# Tuning a nanobody against HesB, mutation by mutation

The target was the Fe-S cluster assembly protein HesB from Nocardioides, possibly a single domain of it: MFTLTHQAHEAVRQISSSGTTAEVPGLRISRRSDRPTFAVRRAAAPQEMDRVVEHDGARVYLAPIAALRFADSVLDVRTDQSGRLEFIVRDHDDD

The starting binder was a 123-residue nanobody: ELQLVESGGGLVQAGGSLTVSCAASGFTLRSYFLGWSRQAPGKERELVAAINRKGRTLYADTVKGRFTISRDNAKNTLYLQMNSLKPEDTAMYYCAAMKLPGGGSPLEDKEYWGQGTQVTVSG

Predicted starting complex, target first:
């Protein structure tokens, strides 16, 4: 199943608490159309086909191909040299 | 060197069936996220089907119910079974394999692509 580290959970919870009362903000992970990578962005609400992962006030919205790709992955976060948050993903080490 | 080689394309009548395959050399497909994409002349490449390491699948709406993606890890090969083919399915079909770099990274996968196999549906 898709899970968050403690640090990622706190970061996503801040995103999820940042909107108006009409919004359901979360971190959205989707496949880019122009290159073979995934993008993350703040979203005001899930899209119709998104898988919603919600835990303790943190919401992640996975577009269908992201839900498939990261079904058993762990979301983490770190701060890069410029102080910006950088979300990272690890696959579980299993055979 | 790491390679993906597609095969099995050809000319087929509308309503017919065809299986294309993708063989990997230089690496093992077992731990990769795999997919088929297609590109018709003058159009953008589009995702057709994907399969994860646990065998769960996703299909484009335009092929759902007609195409089946599968993998055979023992043969290091990815397949796409195409049934009820339509002229609109005519395209170059590419396989892709994606795996994160070791140690975790930004949400970019390293991708490997084949050179494609042509499927032409007349009809």

The site combined a target helix, carrying I65, L68 and R69, with neighboring strands bearing F38, V40 and V89. Around them lay charged target residues, including R31, R51, D72 and D91. The nanobody's CDR1 and CDR2 loops met the helix, while CDR3 reached across to the strands. Numbering runs sequentially along each chain and follows no antibody scheme.

Every structure and binding outcome here was computed, not measured.

## 1. S to N at position 105

When introduced into the starting binder, S to N at position 105 had essentially no effect on predicted binding. This CDR3 serine had shared a backbone hydrogen bond with target V89. Asparagine gave that up and rested against target I88, while binder P106 picked up contact with V89. The exchange seemed roughly even, and the starting design remained the current lead.

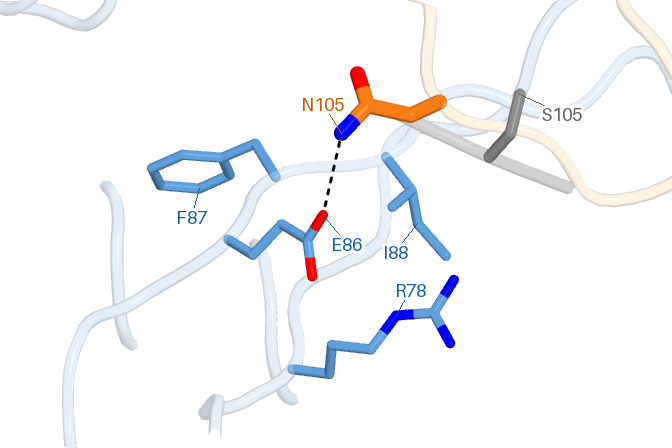
S to N at position 105, with the old side chain in gray, the new one in orange, and target R78, E86, F87 and I88 in blue. In every panel, a dashed line is a polar contact in that particular model; a bond that most other predictions lack is treated as absent in the text.

## 2. M to E at position 98, E to I at position 111

Our model estimated that M to E at position 98, with E to I at position 111, boosted binding. The salt bridge to target R31 moved within CDR3, from E111 to the new E98, where methionine had only grazed the arginine. Binder I111 kept the contact with target P36. Position 98 may be the better place for the charge, though neither mutation was tested alone. This candidate became the current lead.

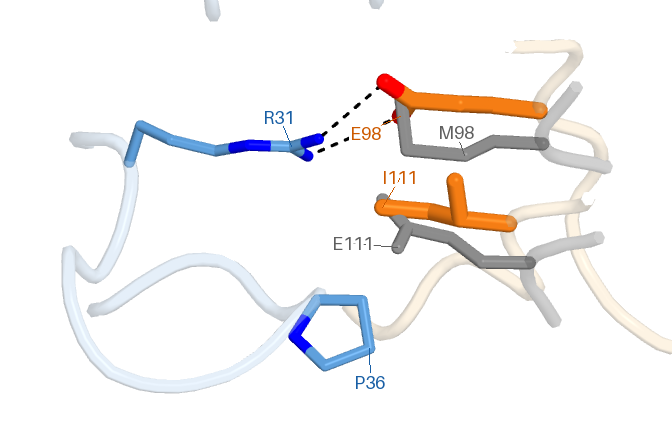
M to E at position 98 and E to I at position 111, beside target R31 and P36.

## 3. K to R at position 54, L to S at position 100

Relative to the current lead, K to R at position 54 plus L to S at position 100 made the predicted interaction stronger. In CDR2, arginine turned a faint contact with target D72 into a salt bridge. In CDR3, serine traded leucine's contacts with target R69 and V89 for a hydrogen bond to target D91. Either pairing with an acidic residue could have helped, and both mutations were carried forward.

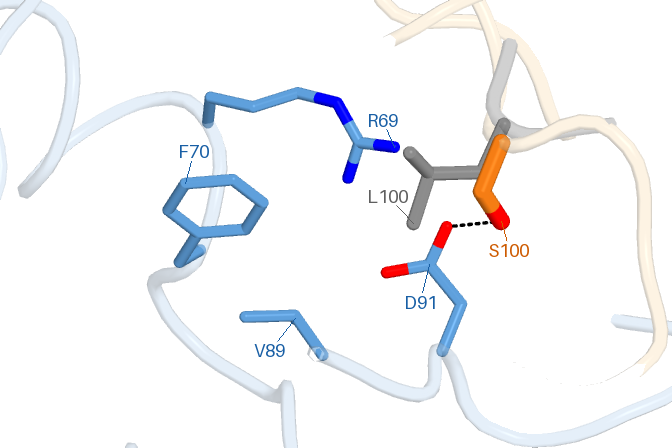
L to S at position 100, with target R69, F70, V89 and D91.

## 4. F to L at position 33

The binder with F to L at position 33 was predicted to outbind the current lead. This CDR1 phenylalanine had leaned on target I65, L68 and R69. Leucine kept the latter two, and binder D109 settled more closely against target R69. A smaller hydrophobic side chain may simply have fitted the helix better. The mutation was kept.

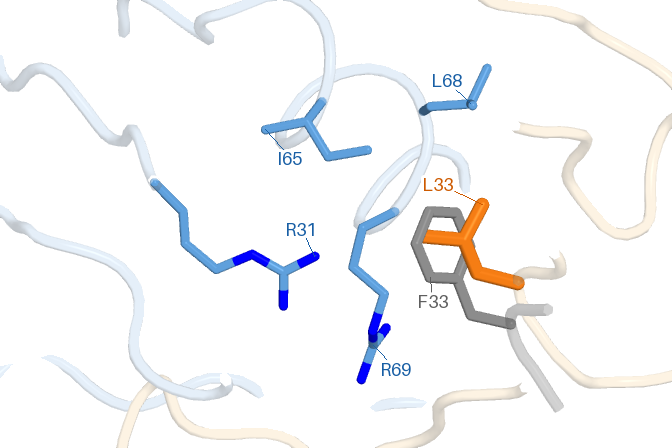
F to L at position 33, with target R31, I65, L68 and R69.

## 5. E to W at position 98, S to D at position 105

Once E to W at position 98 and S to D at position 105 were made, the binder was expected to grip more loosely than the current lead. Tryptophan reached target F38 and I65 but surrendered the salt bridge to R31, while aspartate lost the backbone hydrogen bond to target V89. The added hydrophobic contact apparently could not cover the losses, and the candidate was dropped.

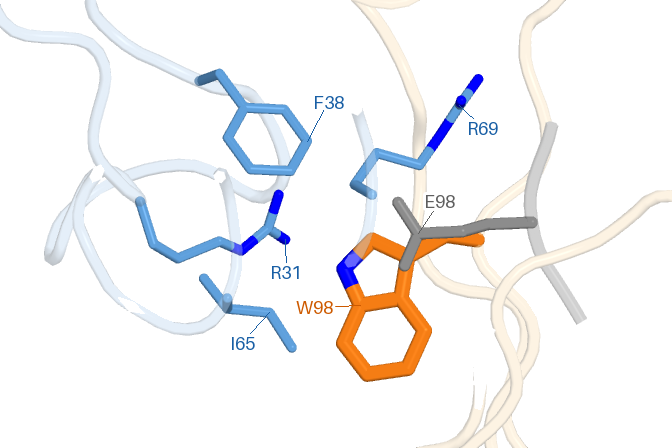
E to W at position 98, among target R31, F38, I65 and R69.

## 6. L to K at position 33, R to I at position 54

Introduced together, L to K at position 33 and R to I at position 54 severely impaired predicted binding. The model could not place this candidate reliably, so any explanation rests on chemistry alone. Lysine would bring a positive charge near target R69, and isoleucine could not form a salt bridge with target D72. Neither was kept.

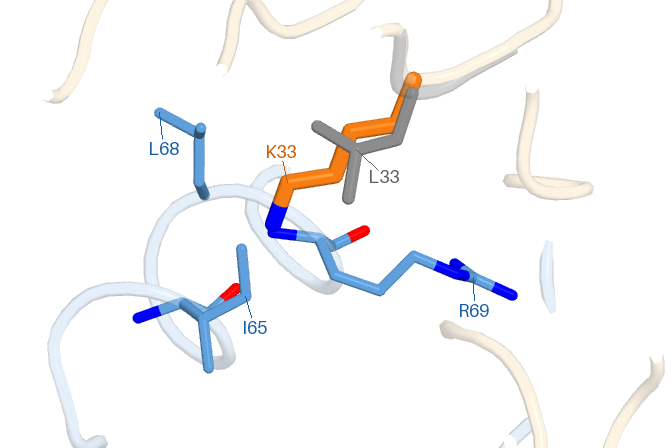
L to K at position 33, laid onto the earlier design's pose beside target I65, L68 and R69.

## 7. D to Y at position 109

Our model estimated that D to Y at position 109 diminished binding. The CDR3 tyrosine retained the backbone hydrogen bond to target P36 and spread over target R31, T37 and F38. However, the salt bridge to target R69 disappeared, as did the bond between binder S105 and target V89. Charge pairing seemed to be worth more here than a broad aromatic surface, and aspartate stayed.

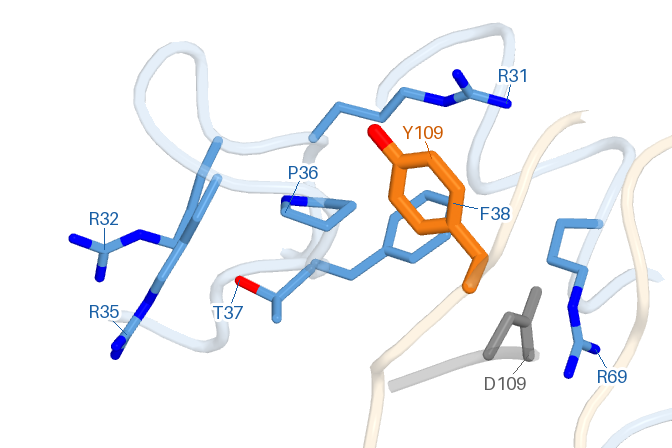
D to Y at position 109, with target residues including R31, P36, T37, F38 and R69.

## 8. A to G at position 50

Relative to the current lead, A to G at position 50 made the modelled interaction weaker. The CDR2 alanine had only brushed target I65 and L68, and glycine still brushed L68, so the direct contacts explain little. Glycine may have loosened the backbone, since contacts with target P36 and D34 were lost elsewhere. Alanine was retained.

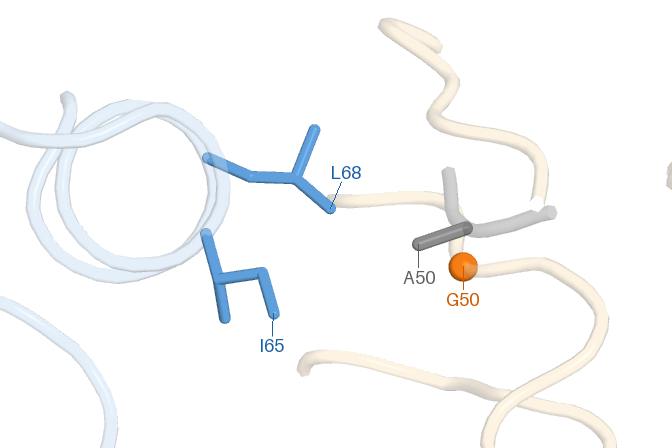
A to G at position 50, near target I65 and L68.

## 9. L to D at position 33

The binder with L to D at position 33 was predicted to underperform the current lead by a wide margin. No trustworthy bound arrangement emerged. Leucine had rested on target L68 and R69, and a charge was probably costly to bury there, even beside an arginine. The current lead stood.

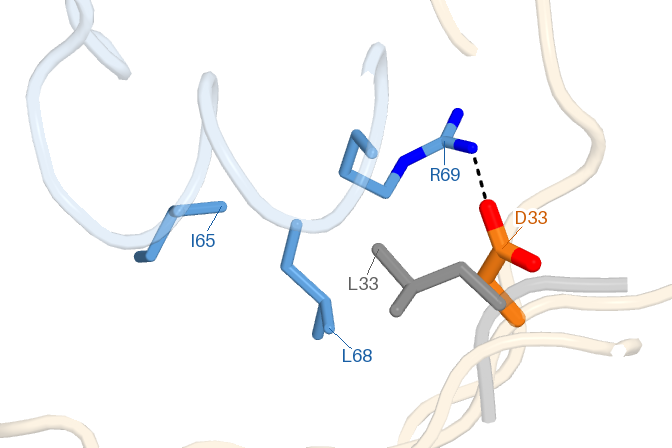
L to D at position 33, with target I65, L68 and R69.

## 10. S to N at position 100

With S to N at position 100, the binder was expected to grip about as tightly as the current lead. By this stage, serine made only glancing contact with target R69 and D91. Asparagine did likewise and also skimmed target V89, suggesting little preference between these small polar residues. Serine stayed.

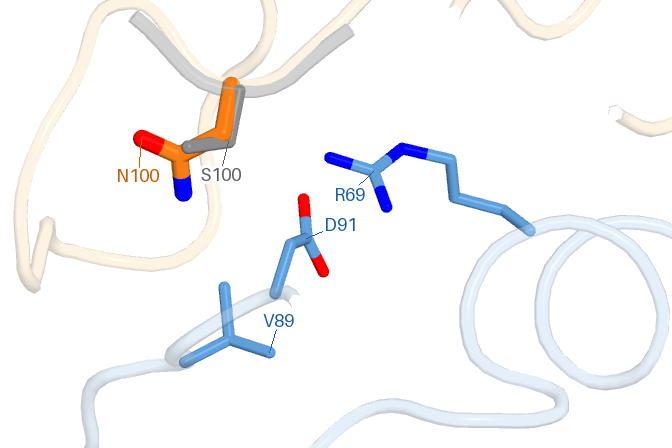
S to N at position 100, near target R69, V89 and D91.

## 11. R to G at position 54, G to L at position 104

When introduced into this binder, R to G at position 54 and G to L at position 104 impaired predicted binding. Leucine gave CDR3 firmer contact with target I88 and R90, but glycine erased the salt bridge to target D72. That loss plausibly outweighed the gain, although the two effects were not separated. The pair was discarded.

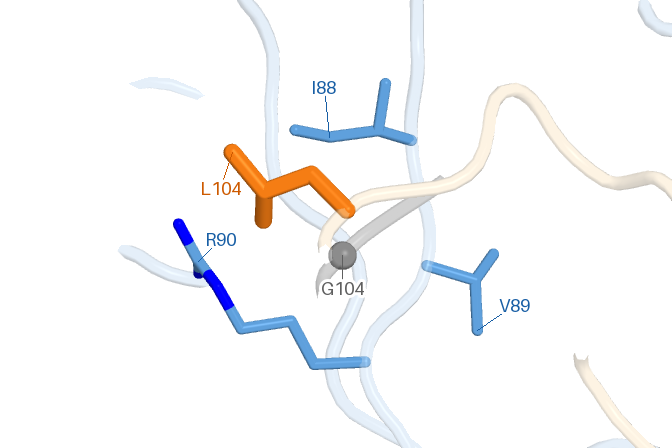
G to L at position 104, beside target I88, V89 and R90.

## 12. R to S at position 53, S to D at position 105

Our model estimated that R to S at position 53, with S to D at position 105, diminished binding. The CDR2 arginine had lightly touched target D72 and H92, and binder S105 had hydrogen-bonded to the backbone of target V89. Neither replacement held a lasting contact. Both also made the binder more negative, perhaps a drawback near the target's acidic residues, and neither was kept.

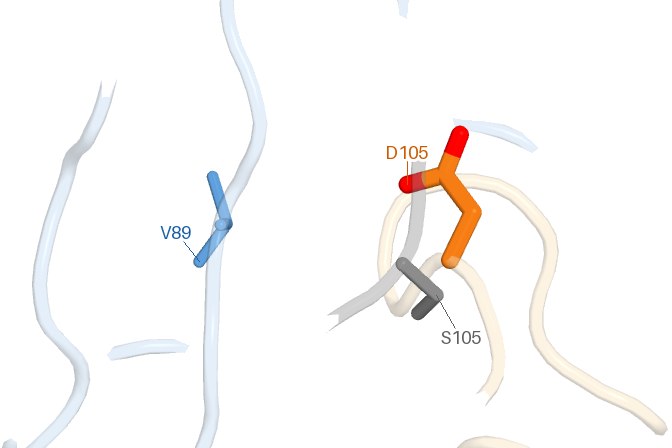
S to D at position 105, with target V89.

## 13. L to F at position 33, E to M at position 98

Relative to the current lead, L to F at position 33 plus E to M at position 98 made the predicted interaction far weaker. Restoring these starting residues shifted the pose. Phenylalanine met target R69 but not L68, and methionine only grazed target I65, leaving R31 without its salt bridge. Unlike the starting design, this candidate had no E111 to fill that role, which may explain the size of the drop. It was set aside.

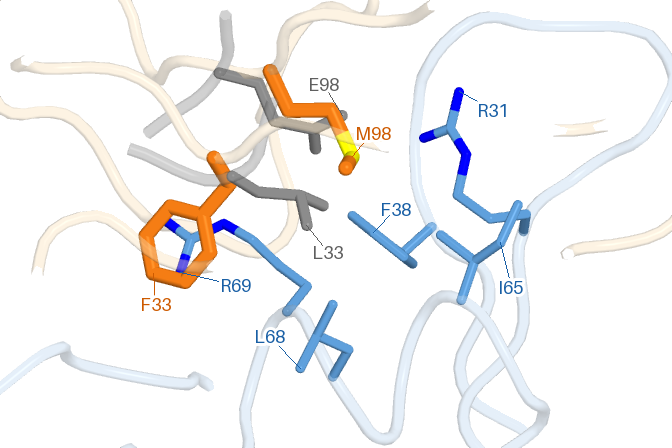
L to F at position 33 and E to M at position 98, with target R31, F38, I65, L68 and R69.

## 14. R to W at position 56

The binder with R to W at position 56 was predicted to outbind the current lead. This CDR2 arginine had scarcely reached target L68, and in several earlier models it sat near the like charge of target R51. Tryptophan lay against target R51, L68 and A71, and binder L58 also gained contact with L68. The ring probably replaced a possible repulsion with useful packing. This candidate became the current lead.

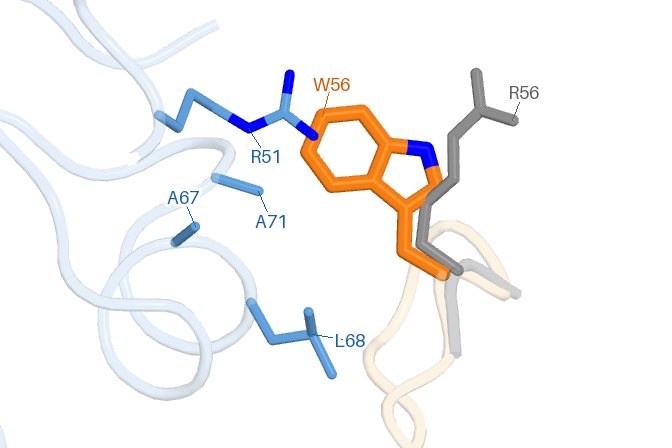
R to W at position 56, with target R51, A67, L68 and A71.

## 15. W to Y at position 56, E to M at position 98

Once W to Y at position 56 and E to M at position 98 were made, the binder was expected to grip far more loosely than the current lead. The smaller tyrosine kept only a trace of contact with target L68. Methionine nestled among target R31, F38 and R69 but offered no salt bridge. Both changes may have contributed, and neither was carried forward.

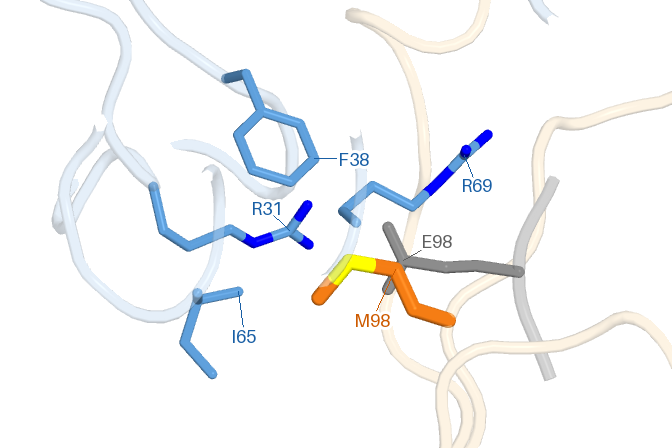
E to M at position 98, among target R31, F38, I65 and R69.

## 16. R to Y at position 54, D to N at position 109

Introduced together, R to Y at position 54 and D to N at position 109 impaired predicted binding. Each position kept its partner, with tyrosine hydrogen-bonding to target D72 and asparagine to target R69. Both links had been salt bridges, however, and the neutral versions appeared to be insufficient substitutes, at least in combination. The current lead was unchanged.

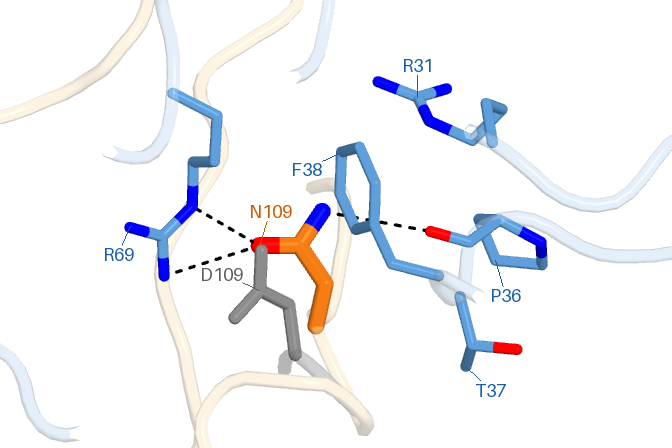
D to N at position 109, with target R31, P36, T37, F38 and R69.

## The final design and what HesB wants

Candidate 14 was the best overall, with far better predicted binding than the start and a confidently modelled interface: ELQLVESGGGLVQAGGSLTVSCAASGFTLRSYLLGWSRQAPGKERELVAAINRRGWTLYADTVKGRFTISRDNAKNTLYLQMNSLKPEDTAMYYCAAEKSPGGGSPLEDKIYWGQGTQVTVSG

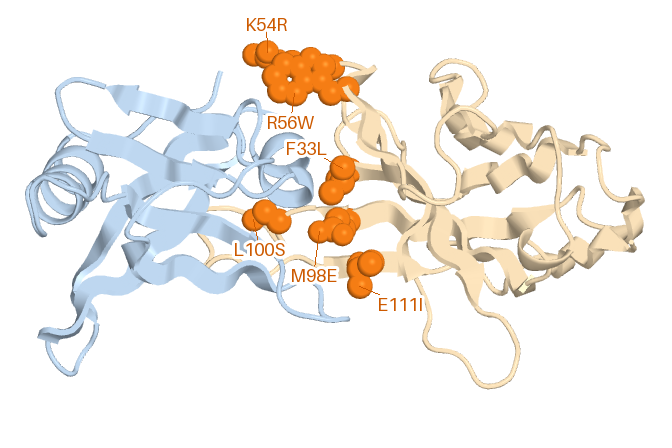
The whole final complex, with the target in pale blue, the binder in pale orange and the side chains that differ from the start as orange spheres.

The mutations carried forward left the binder with L33, R54, W56, E98, S100 and I111.

Along the target helix, the predictions favor hydrophobic side chains: leucine at binder position 33 and tryptophan at 56, supported by L58. Around them, they favor complementary charges, with binder E98 facing target R31, binder D109 facing target R69 and binder R54 facing target D72. The evidence for positions 54 and 98 came only from paired mutations.

Binder L107 sat among target F38, V40, F70 and V89 and looked like an anchor, though it was never varied. Binder positions 100 and 105 each accepted serine or asparagine.

The predictions argue against a charge at binder position 33, glycine at 50 and, less certainly, aspartate at 105. They also discourage giving up any of those salt bridges, even in exchange for more hydrophobic contact.